Q: An arginine on one helix of the target, a HORMA domain-containing protein from Gammaproteobacteria, sits ringed by acidic side chains from an antibody Fv. How does the rest of the site fit together?

Target: MANRVIGQLRALAAKVATLFAELCEFQQRIWVVSIIKDAYTDTFIVNEGSFEVPMQWMHRKGYSAEMLARVDAMARSQVVQLEFGGQRHRLMRVK

Starting Fv: VH: QVQLVQSGAEVKKPGSSVKVSCKASGYPFALYPLSWVRQAPGQGLEYLGIIKLLYDTTNYNEKFKGRVTITADKSTSTAYMELSSLRSEDTAVYYCARANLDEEGGVFTFKVWGQGTMVTVSS VL: DVVMTQSPLSLPVTLGQPASISCRSSQSLVDDDGYDELYWFQQRPGQSPRRLIYEASNRASGVPDRFSGSGSGTDFTLKISRVEAEDVGVYYCMQSVQTPPTFGQGTKLEIK

Predicted starting complex, target first:
Amino acid sequence: MANRVIGQLRALAAKVATLFAELCEFQQRIWVVSIIKDAYTDTFIVNEGSFEVPMQWMHRKGYSAEMLARVDAMARSQVVQLEFGGQRHRLMRVK
Amino acid sequence: QVQLVQSGAEVKKPGSSVKVSCKASGYPFALYPLSWVRQAPGQGLEYLGIIKLLYDTTNYNEKFKGRVTITADKSTSTAYMELSSLRSEDTAVYYCARANLDEEGGVFTFKVWGQGTMVTVSS
Amino acid sequence: DVVMTQSPLSLPVTLGQPASISCRSSQSLVDDDGYDELYWFQQRPGQSPRRLIYEASNRASGVPDRFSGSGSGTDFTLKISRVEAEDVGVYYCMQSVQTPPTFGQGTKLEIK
């Protein structure tokens, strides 16, 4: 009884997640990212539409839940600076 | 809806060139890299090269360097692949595919594919 | 170039039964972030390739959960838990840890 309800909730959650990802593909966010490491700065674009799930680049880099929440909350033109792994990540949301 | 629509089938003689077009729609064309991949009849997939439209750069598989040229026209959202000095072993279906790429690594994952263009090189 | 070797090259399967396809790379596919840059594609007869699995084990959007990927480093597996008629086609693994990205030879899945 309880296992059937849990199974239905998981199936619905999976369907919603799939639909959300598909609906967001063309409205997905873009950040300009600078990684600052000693004397070097590497600057590039993170285009969320190039990835499979929201903020996948940040997840792959090992951003903490707190860092992910800060990035997820960014408004357009906002800049966030994060300290990570002996490097500084500066993100600007541009879309 | 994201689409890549390629030009029609071509029949070519050895020694000539072919230019295949790939028109993109439904997404911001200049923000995504676009690659070309081919498949000879009954054979597997083979990467030809990539154009990184955001940076206006190209990279080619060394196997085809000197014979393949990838270009794009951002005003028409159309990419092109030209293969010169055609041989019979160049007979294949040619695909364009939208890739993703991070700045550091050229991580390729081909999310969207064109319908393919059959190029037949016959002696 | 990284050589990708698939086995089997031909895989006849009875409807409703599992299928398993192996892919081996000539060198590690682990990137600087610790991810296996191994991808699986499906090509149905007469169609373009379709991405099934990214980063060795993650299903792409819209891919049925009967498809799963596993493995790491140099040895990878694609499994179909219960083969359906629509699964007929050729399956390719691809690495993207090094340029050029390279594909396995393909595994033709057929219903017997």
């Amino acid at each position: 009884m309880a296992n059937r309800v849990i199974g239905q909730l998981r199936a619905l959650a999976a369907k919603v997640a799939t639909l959300f990802a598909e609906l967001c593909e063309f409205q997905q966010r873009i950040w300009v990212v600078s990684i600052i490491k000693d004397a070097y700065t590497d600057t590039f674009i993170v285009n969320e539409g190039s990835f499979e799930v929201p903020m996948q680049w940040m997840h792959r880099k090992g951003y903490s839940a707190e860092m992910l929440a800060r990035v997820d909350a960014m408004a357009r033109s906002q800049v966030v600076q994060l300290e990570f792994g002996g490097q500084r990540h500066r993100l600007m949301r541009v879309k | 809806q994201v689409q890549l629509v390629q030009s029609g089938a071509e029949v070519k003689k050895p020694g000539s060139s072919v230019k295949v077009s790939c028109k993109a729609s439904g997404y911001p064309f200049a923000l995504y890299p676009l690659s070309w991949v081919r498949q000879a009849p009954g054979q597997g997939l083979e990467y030809l090269g990539i154009i990184k439209l955001l940076y206006d750069t190209t990279n080619y598989n060394e196997k085809f360097k000197g014979r393949v040229t990838i270009t794009a026209d951002k005003s028409t959202s159309t990419a092109y692949m030209e293969l010169s000095s055609l041989r019979s072993e160049d007979t294949a279906v040619y695909y364009c595919a939208r890739a993703n790429l991070d700045e550091e690594g050229g991580v390729f994952t081909f999310k969207v594919w064109g319908q393919g263009t059959m190029v037949t090189v016959s002696s | 170039d990284v050589v990708m070797t698939q086995s089997p090259l031909s895989l006849p399967v009875t409807l409703g039964q599992p299928a398993s396809i192996s892919c081996r790379s000539s060198q590690s596919l682990v990137d600087d972030d610790g991810y296996d840059e191994l991808y699986w594609f499906q090509q149905r007869p007469g169609q373009s390739p379709r991405r099934l699995i990214y980063e060795a084990s993650n299903r792409a959007s819209g891919v049925p959960d009967r498809f799963s990927g596993s493995g790491s480093g140099t040895d990878f597996t694609l499994k179909i838990s219960r083969v359906e008629a629509e699964d007929v086609g050729v399956y390719y693994c691809m690495q993207s840890v090094q340029t050029p990205p390279t594909f396995g030879q393909g595994t033709k899945l057929e219903i017997k």

A: Numbering each chain sequentially, that is target Arg60, salt-bridged to VL Asp31, Asp33, Glu37 and Glu55. The VL framework meets target Glu52, while VH lies along the target from Phe44 to Phe51. All structures and binding outcomes here are computed, not measured. Each design is compared with the baseline, the best so far.

Q: VH Thr109, in CDR-H3, has no steady target contact. Does Thr109→Tyr lose predicted affinity?

A: No, predicted affinity is about the same. The tyrosine rests against target Glu52 and hydrogen-bonds to it, with no evident benefit, so the baseline stands.

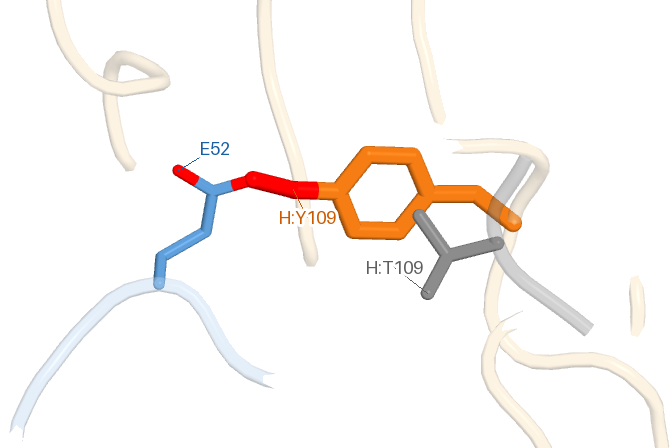
VH Thr109→Tyr beside target Glu52, with the old side chain gray, the new one orange and the target blue. These views use one predicted model apiece and draw its polar contacts as dashes; the text follows the consensus of the predictions, so the two can differ.

Q: VL Tyr54, in the framework, lies against target Glu52. Should I worry about Tyr54→Gln?

A: Yes, binding is predicted to worsen. No reliable pose emerges, but the broad ring may supply packing that glutamine cannot.

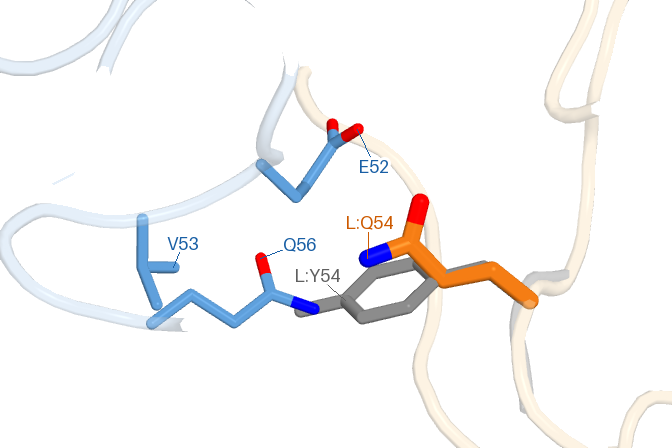
VL Tyr54→Gln overlaid on the earlier pose, with target Glu52, Val53 and Gln56.

Q: VH Tyr32, in CDR-H1, hydrogen-bonds to target Asn47 and packs against it, Gly49 and Ser50. How is binding affected by Tyr32→Pro?

A: Negatively, in the prediction, and the pose is uncertain. Proline removes the aromatic ring and hydroxyl, and may also distort the loop.

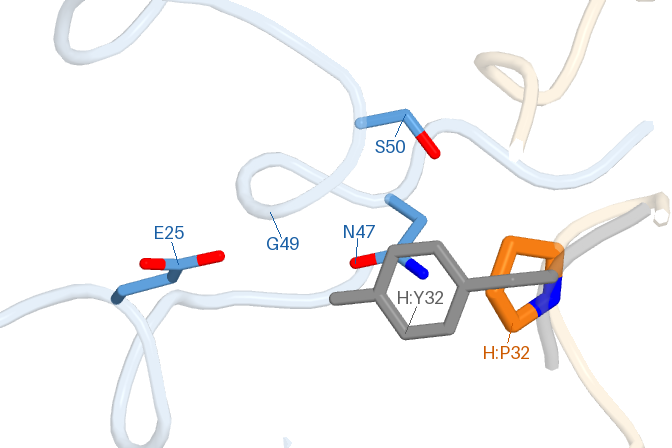
VH Tyr32→Pro overlaid on the earlier pose, with target Glu25, Asn47, Gly49 and Ser50.

Q: VH Arg98, in CDR-H3, only grazes target Gly49. Does Arg98→Tyr cost predicted affinity?

A: Yes, modelled affinity falls, and the Fv cannot be placed with confidence. So faint a contact hardly explains that; the arginine may support the loop's shape.

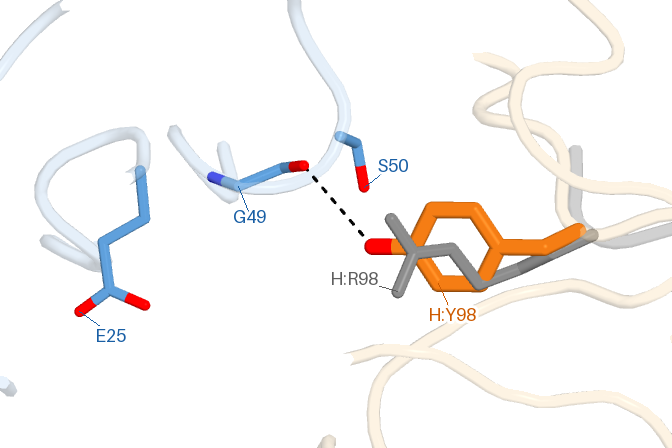
VH Arg98→Tyr with target Glu25, Gly49 and Ser50.

Q: VL Tyr35, in CDR-L1, leans on target Arg60. Might Tyr35→Asp wreck binding?

A: It is predicted to weaken it, leaving no dependable pose. With acids already around that arginine, a ring to lie against probably serves better than another negative charge.

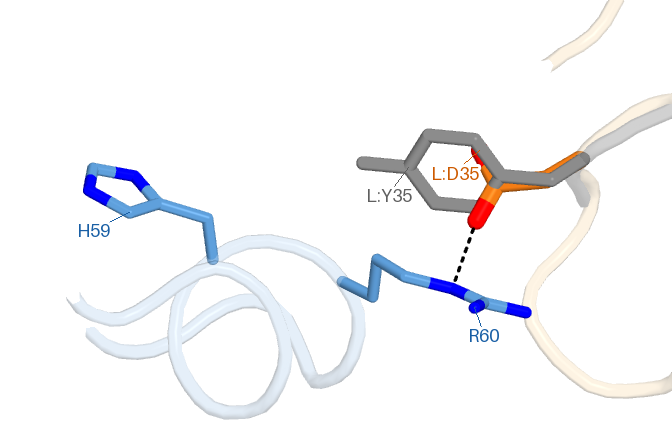
VL Tyr35→Asp with target His59 and Arg60.

Q: VL Asp32, in the same loop, makes no lasting contact. What does Asp32→Glu do to binding?

A: Very little, by the prediction. The longer acid just brushes target Lys61, apparently too lightly to matter. The starting Fv remains the baseline.

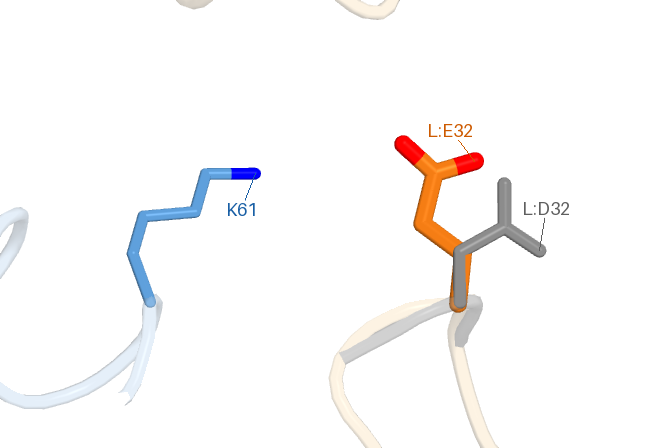
VL Asp32→Glu with target Lys61.

Q: In CDR-H3, VH Asn100 sits against target Ser50 and hydrogen-bonds to its backbone, while VH Asp102 skims target Trp57. Does pairing Asn100→Asp with Asp102→Asn lose predicted affinity?

A: No, it gains predicted affinity, and both replacements enter the baseline. Asp100 packs and hydrogen-bonds with target Ser50, while Asn102 has no steady partner. VH Arg98 and Thr109 gain hydrogen bonds to the backbone of target Gly49 and Ser50 respectively, though VH Tyr32 slips off Ser50. The loop may seat better, but neither replacement can be credited alone.

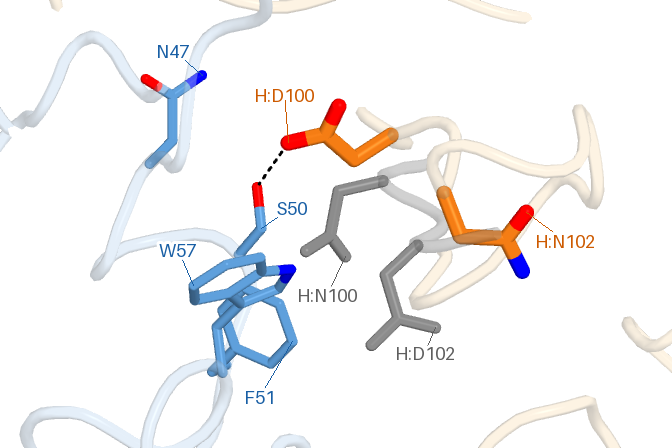
VH Asn100→Asp and Asp102→Asn with target Asn47, Ser50, Phe51 and Trp57.

Q: VL Tyr54 still rests on target Glu52. Is Tyr54→Arg cause for concern?

A: Yes, binding is predicted to worsen greatly, with no trustworthy pose. A positive charge looks suited to glutamate, yet seemingly cannot replace the ring.

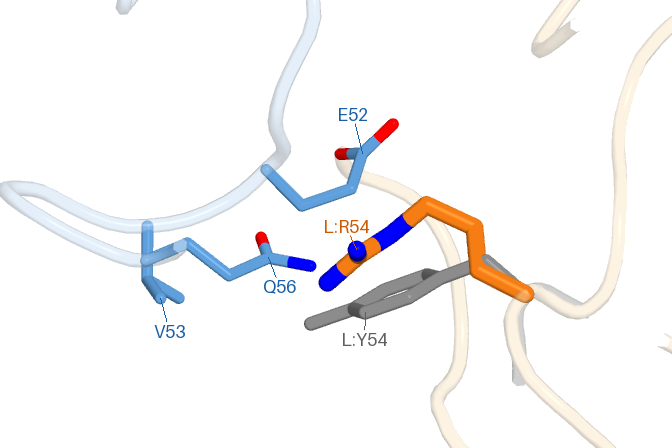
VL Tyr54→Arg overlaid on the earlier pose, with target Glu52, Val53 and Gln56.

Q: How is binding affected by VL Tyr54→Lys, at that same contact?

A: Very negatively, in the model, and again the pose is unresolved. VL Arg51 already pairs with target Glu52, so another cation may add little while sacrificing aromatic packing.

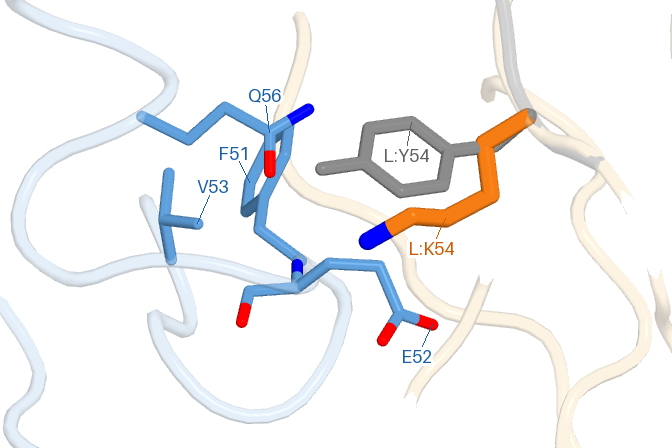
VL Tyr54→Lys overlaid on the earlier pose, with target Phe51, Glu52, Val53 and Gln56.

Q: In this baseline, VH Leu31 of CDR-H1 touches target Val16, Leu19 and Phe20, and its backbone hydrogen-bonds to target Asn47. Does Leu31→Trp lose predicted affinity?

A: No, the predicted gain is large, making this the baseline. Tryptophan keeps the backbone bond and packs instead against target Ile30, Ile45 and Val94, while VH Tyr32 gains a hydrogen bond to the backbone of target Gly49. The broad indole probably covers these hydrophobic side chains well.

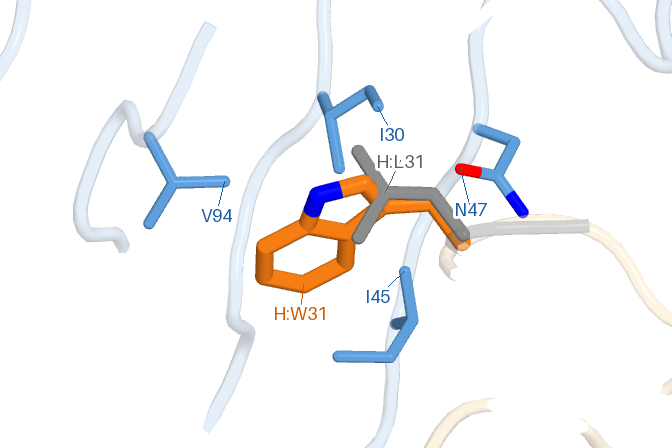
VH Leu31→Trp with target Ile30, Ile45, Asn47 and Val94.

Q: Target Glu52 meets the VL Tyr54 ring and hydrogen-bonds to the backbone of VL Ser61, in CDR-L2. Should Tyr54→Arg with Ser61→Lys worry me?

A: Yes, much weaker binding is expected. Arg54 still lies against Glu52, but Lys61 scarcely reaches it, the backbone bond is gone, and VH Lys111 loses its packing with target Ser50. Tyr54→Arg fares badly alone, so it may account for much of this.

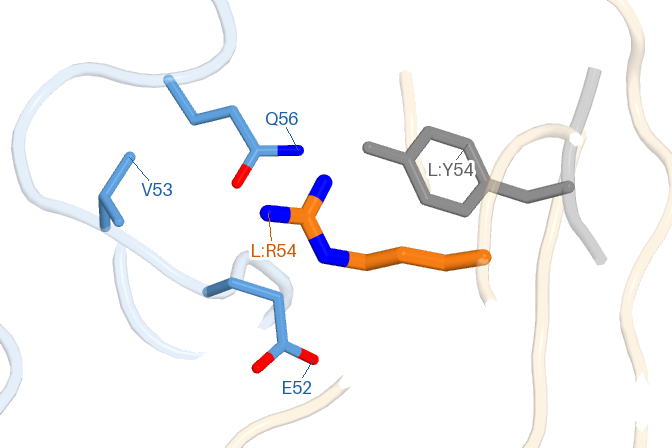
VL Tyr54→Arg with target Glu52, Val53 and Gln56.

Q: VH Gly105, in CDR-H3, has no stable contact. How does Gly105→Asn affect binding?

A: Positively, in the prediction, and it joins the baseline. The asparagine only grazes target Arg60, but the pose shifts. VH Pro28 moves from target Lys95 to Phe26, VH Asn102 meets target Phe51, and VH Glu103 hydrogen-bonds to the backbone of target Ile45. Meanwhile VH Trp31 leaves target Val94, and VH Tyr32 loses its bond to target Gly49. The benefit seems indirect, perhaps through loop shape.

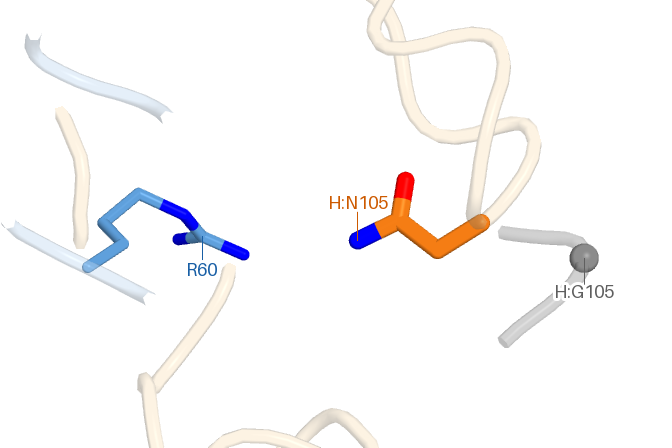
VH Gly105→Asn with target Arg60.

Q: VL Ser61 now just brushes target Glu52. Does Ser61→Tyr lose predicted affinity?

A: No, computed affinity is roughly preserved, and the baseline stays. Tyrosine touches Glu52 just as lightly, so its bulk apparently goes unused.

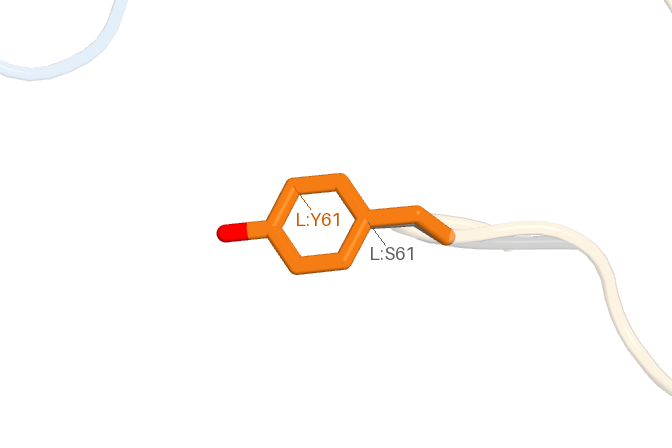
VL Ser61→Tyr, with no target residue close enough to be drawn.

Q: VH Leu54, in CDR-H2, contacts target Ile45, and VH Asp100 rests on target Ser50. Could Leu54→Phe with Asp100→Ala harm binding?

A: Yes, it is predicted to worsen. Both new side chains keep those partners, but VH Glu103 loses its bond to the backbone of target Ile45. Added bulk or lost polarity might unsettle the fit; this design cannot separate them.

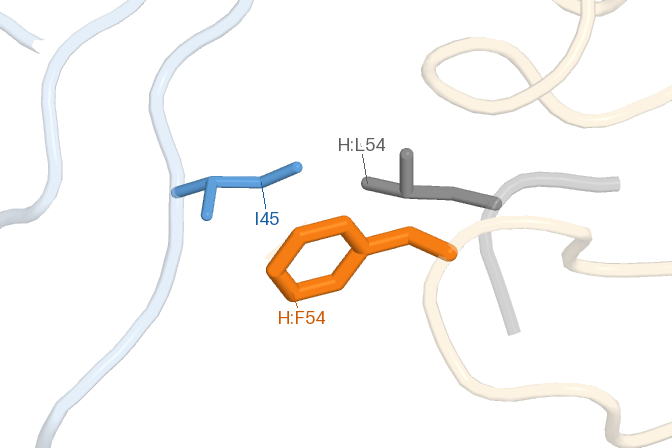
VH Leu54→Phe with target Ile45.

Q: Besides making that bond, VH Glu103 of CDR-H3 lies along target Phe44 and Ile45. How is binding affected by Glu103→Ile?

A: Predicted binding drops sharply. Isoleucine contacts target Trp57 instead, the backbone bond disappears, and VH Glu104 loses its hydrogen bond to Trp57. Glutamate probably suits this strand because its stem can pack while its tip accepts a hydrogen bond.

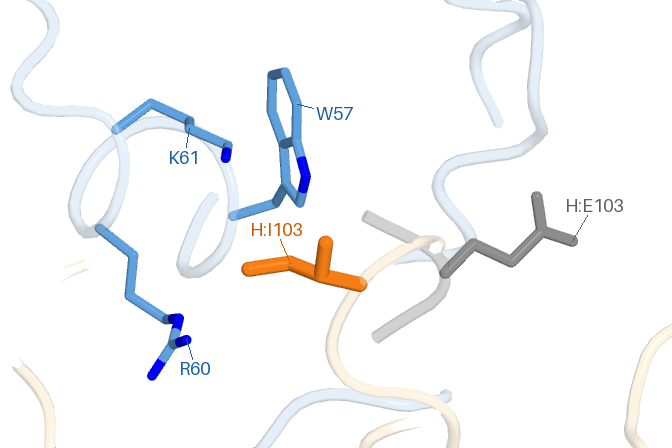
VH Glu103→Ile with target Trp57, Arg60 and Lys61.

Q: VL Tyr35 and Tyr54 rest against target Arg60 and Glu52 respectively. Does Tyr35→Leu with Tyr54→Gln lose predicted affinity?

A: Yes, the predicted loss is large, and no convincing pose emerges. Removing both rings plausibly strips packing from both charged residues, though leucine's own share is unknown.

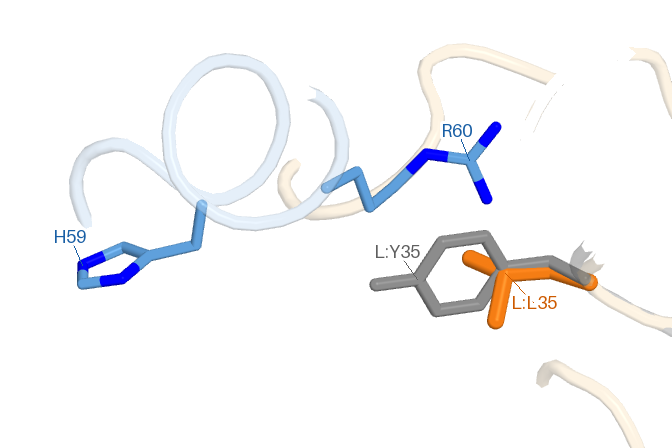
VL Tyr35→Leu overlaid on the earlier pose, with target His59 and Arg60.

Q: Which design ranks best overall?

A: The one carrying VH Leu31→Trp, Asn100→Asp, Asp102→Asn and Gly105→Asn, with VL unchanged. It is predicted to bind far better than the start, with a confidently modelled interface.

Its sequence: VH: QVQLVQSGAEVKKPGSSVKVSCKASGYPFAWYPLSWVRQAPGQGLEYLGIIKLLYDTTNYNEKFKGRVTITADKSTSTAYMELSSLRSEDTAVYYCARADLNEENGVFTFKVWGQGTMVTVSS VL: DVVMTQSPLSLPVTLGQPASISCRSSQSLVDDDGYDELYWFQQRPGQSPRRLIYEASNRASGVPDRFSGSGSGTDFTLKISRVEAEDVGVYYCMQSVQTPPTFGQGTKLEIK

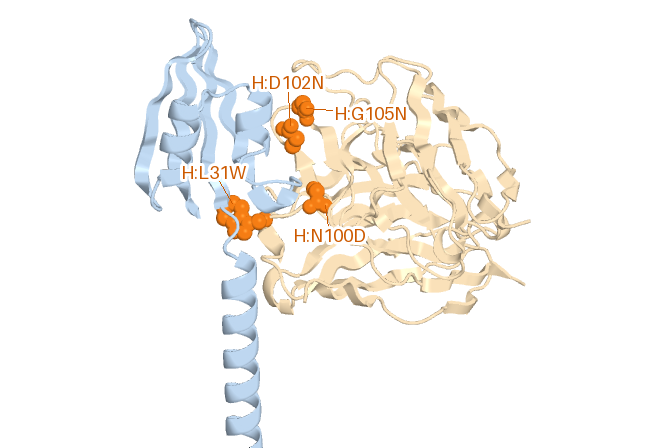
The whole final complex, with the target pale blue, the binder pale orange and side chains that differ from the start as orange spheres.

Q: What does this target want from a binder?

A: On VL, the predictions favor keeping the acids around target Arg60 and Lys61, Arg51 opposite target Glu52, and tyrosines at 35 and 54. On VH, they favor tryptophan at 31 over target Ile30 and Ile45, tyrosine at 32, and a polar CDR-H3: Asp100 and Asn102 together by target Ser50 and Phe51, Glu103 along the strand at target Ile45, and Asn105.

They disfavor trading those tyrosines for nonaromatic residues, even when the new charge looks complementary, as well as tyrosine at VH 98, isoleucine at VH 103, and VH Phe54 combined with Ala100. Larger side chains at VH 109, VL 32 and VL 61 bring no clear predicted gain.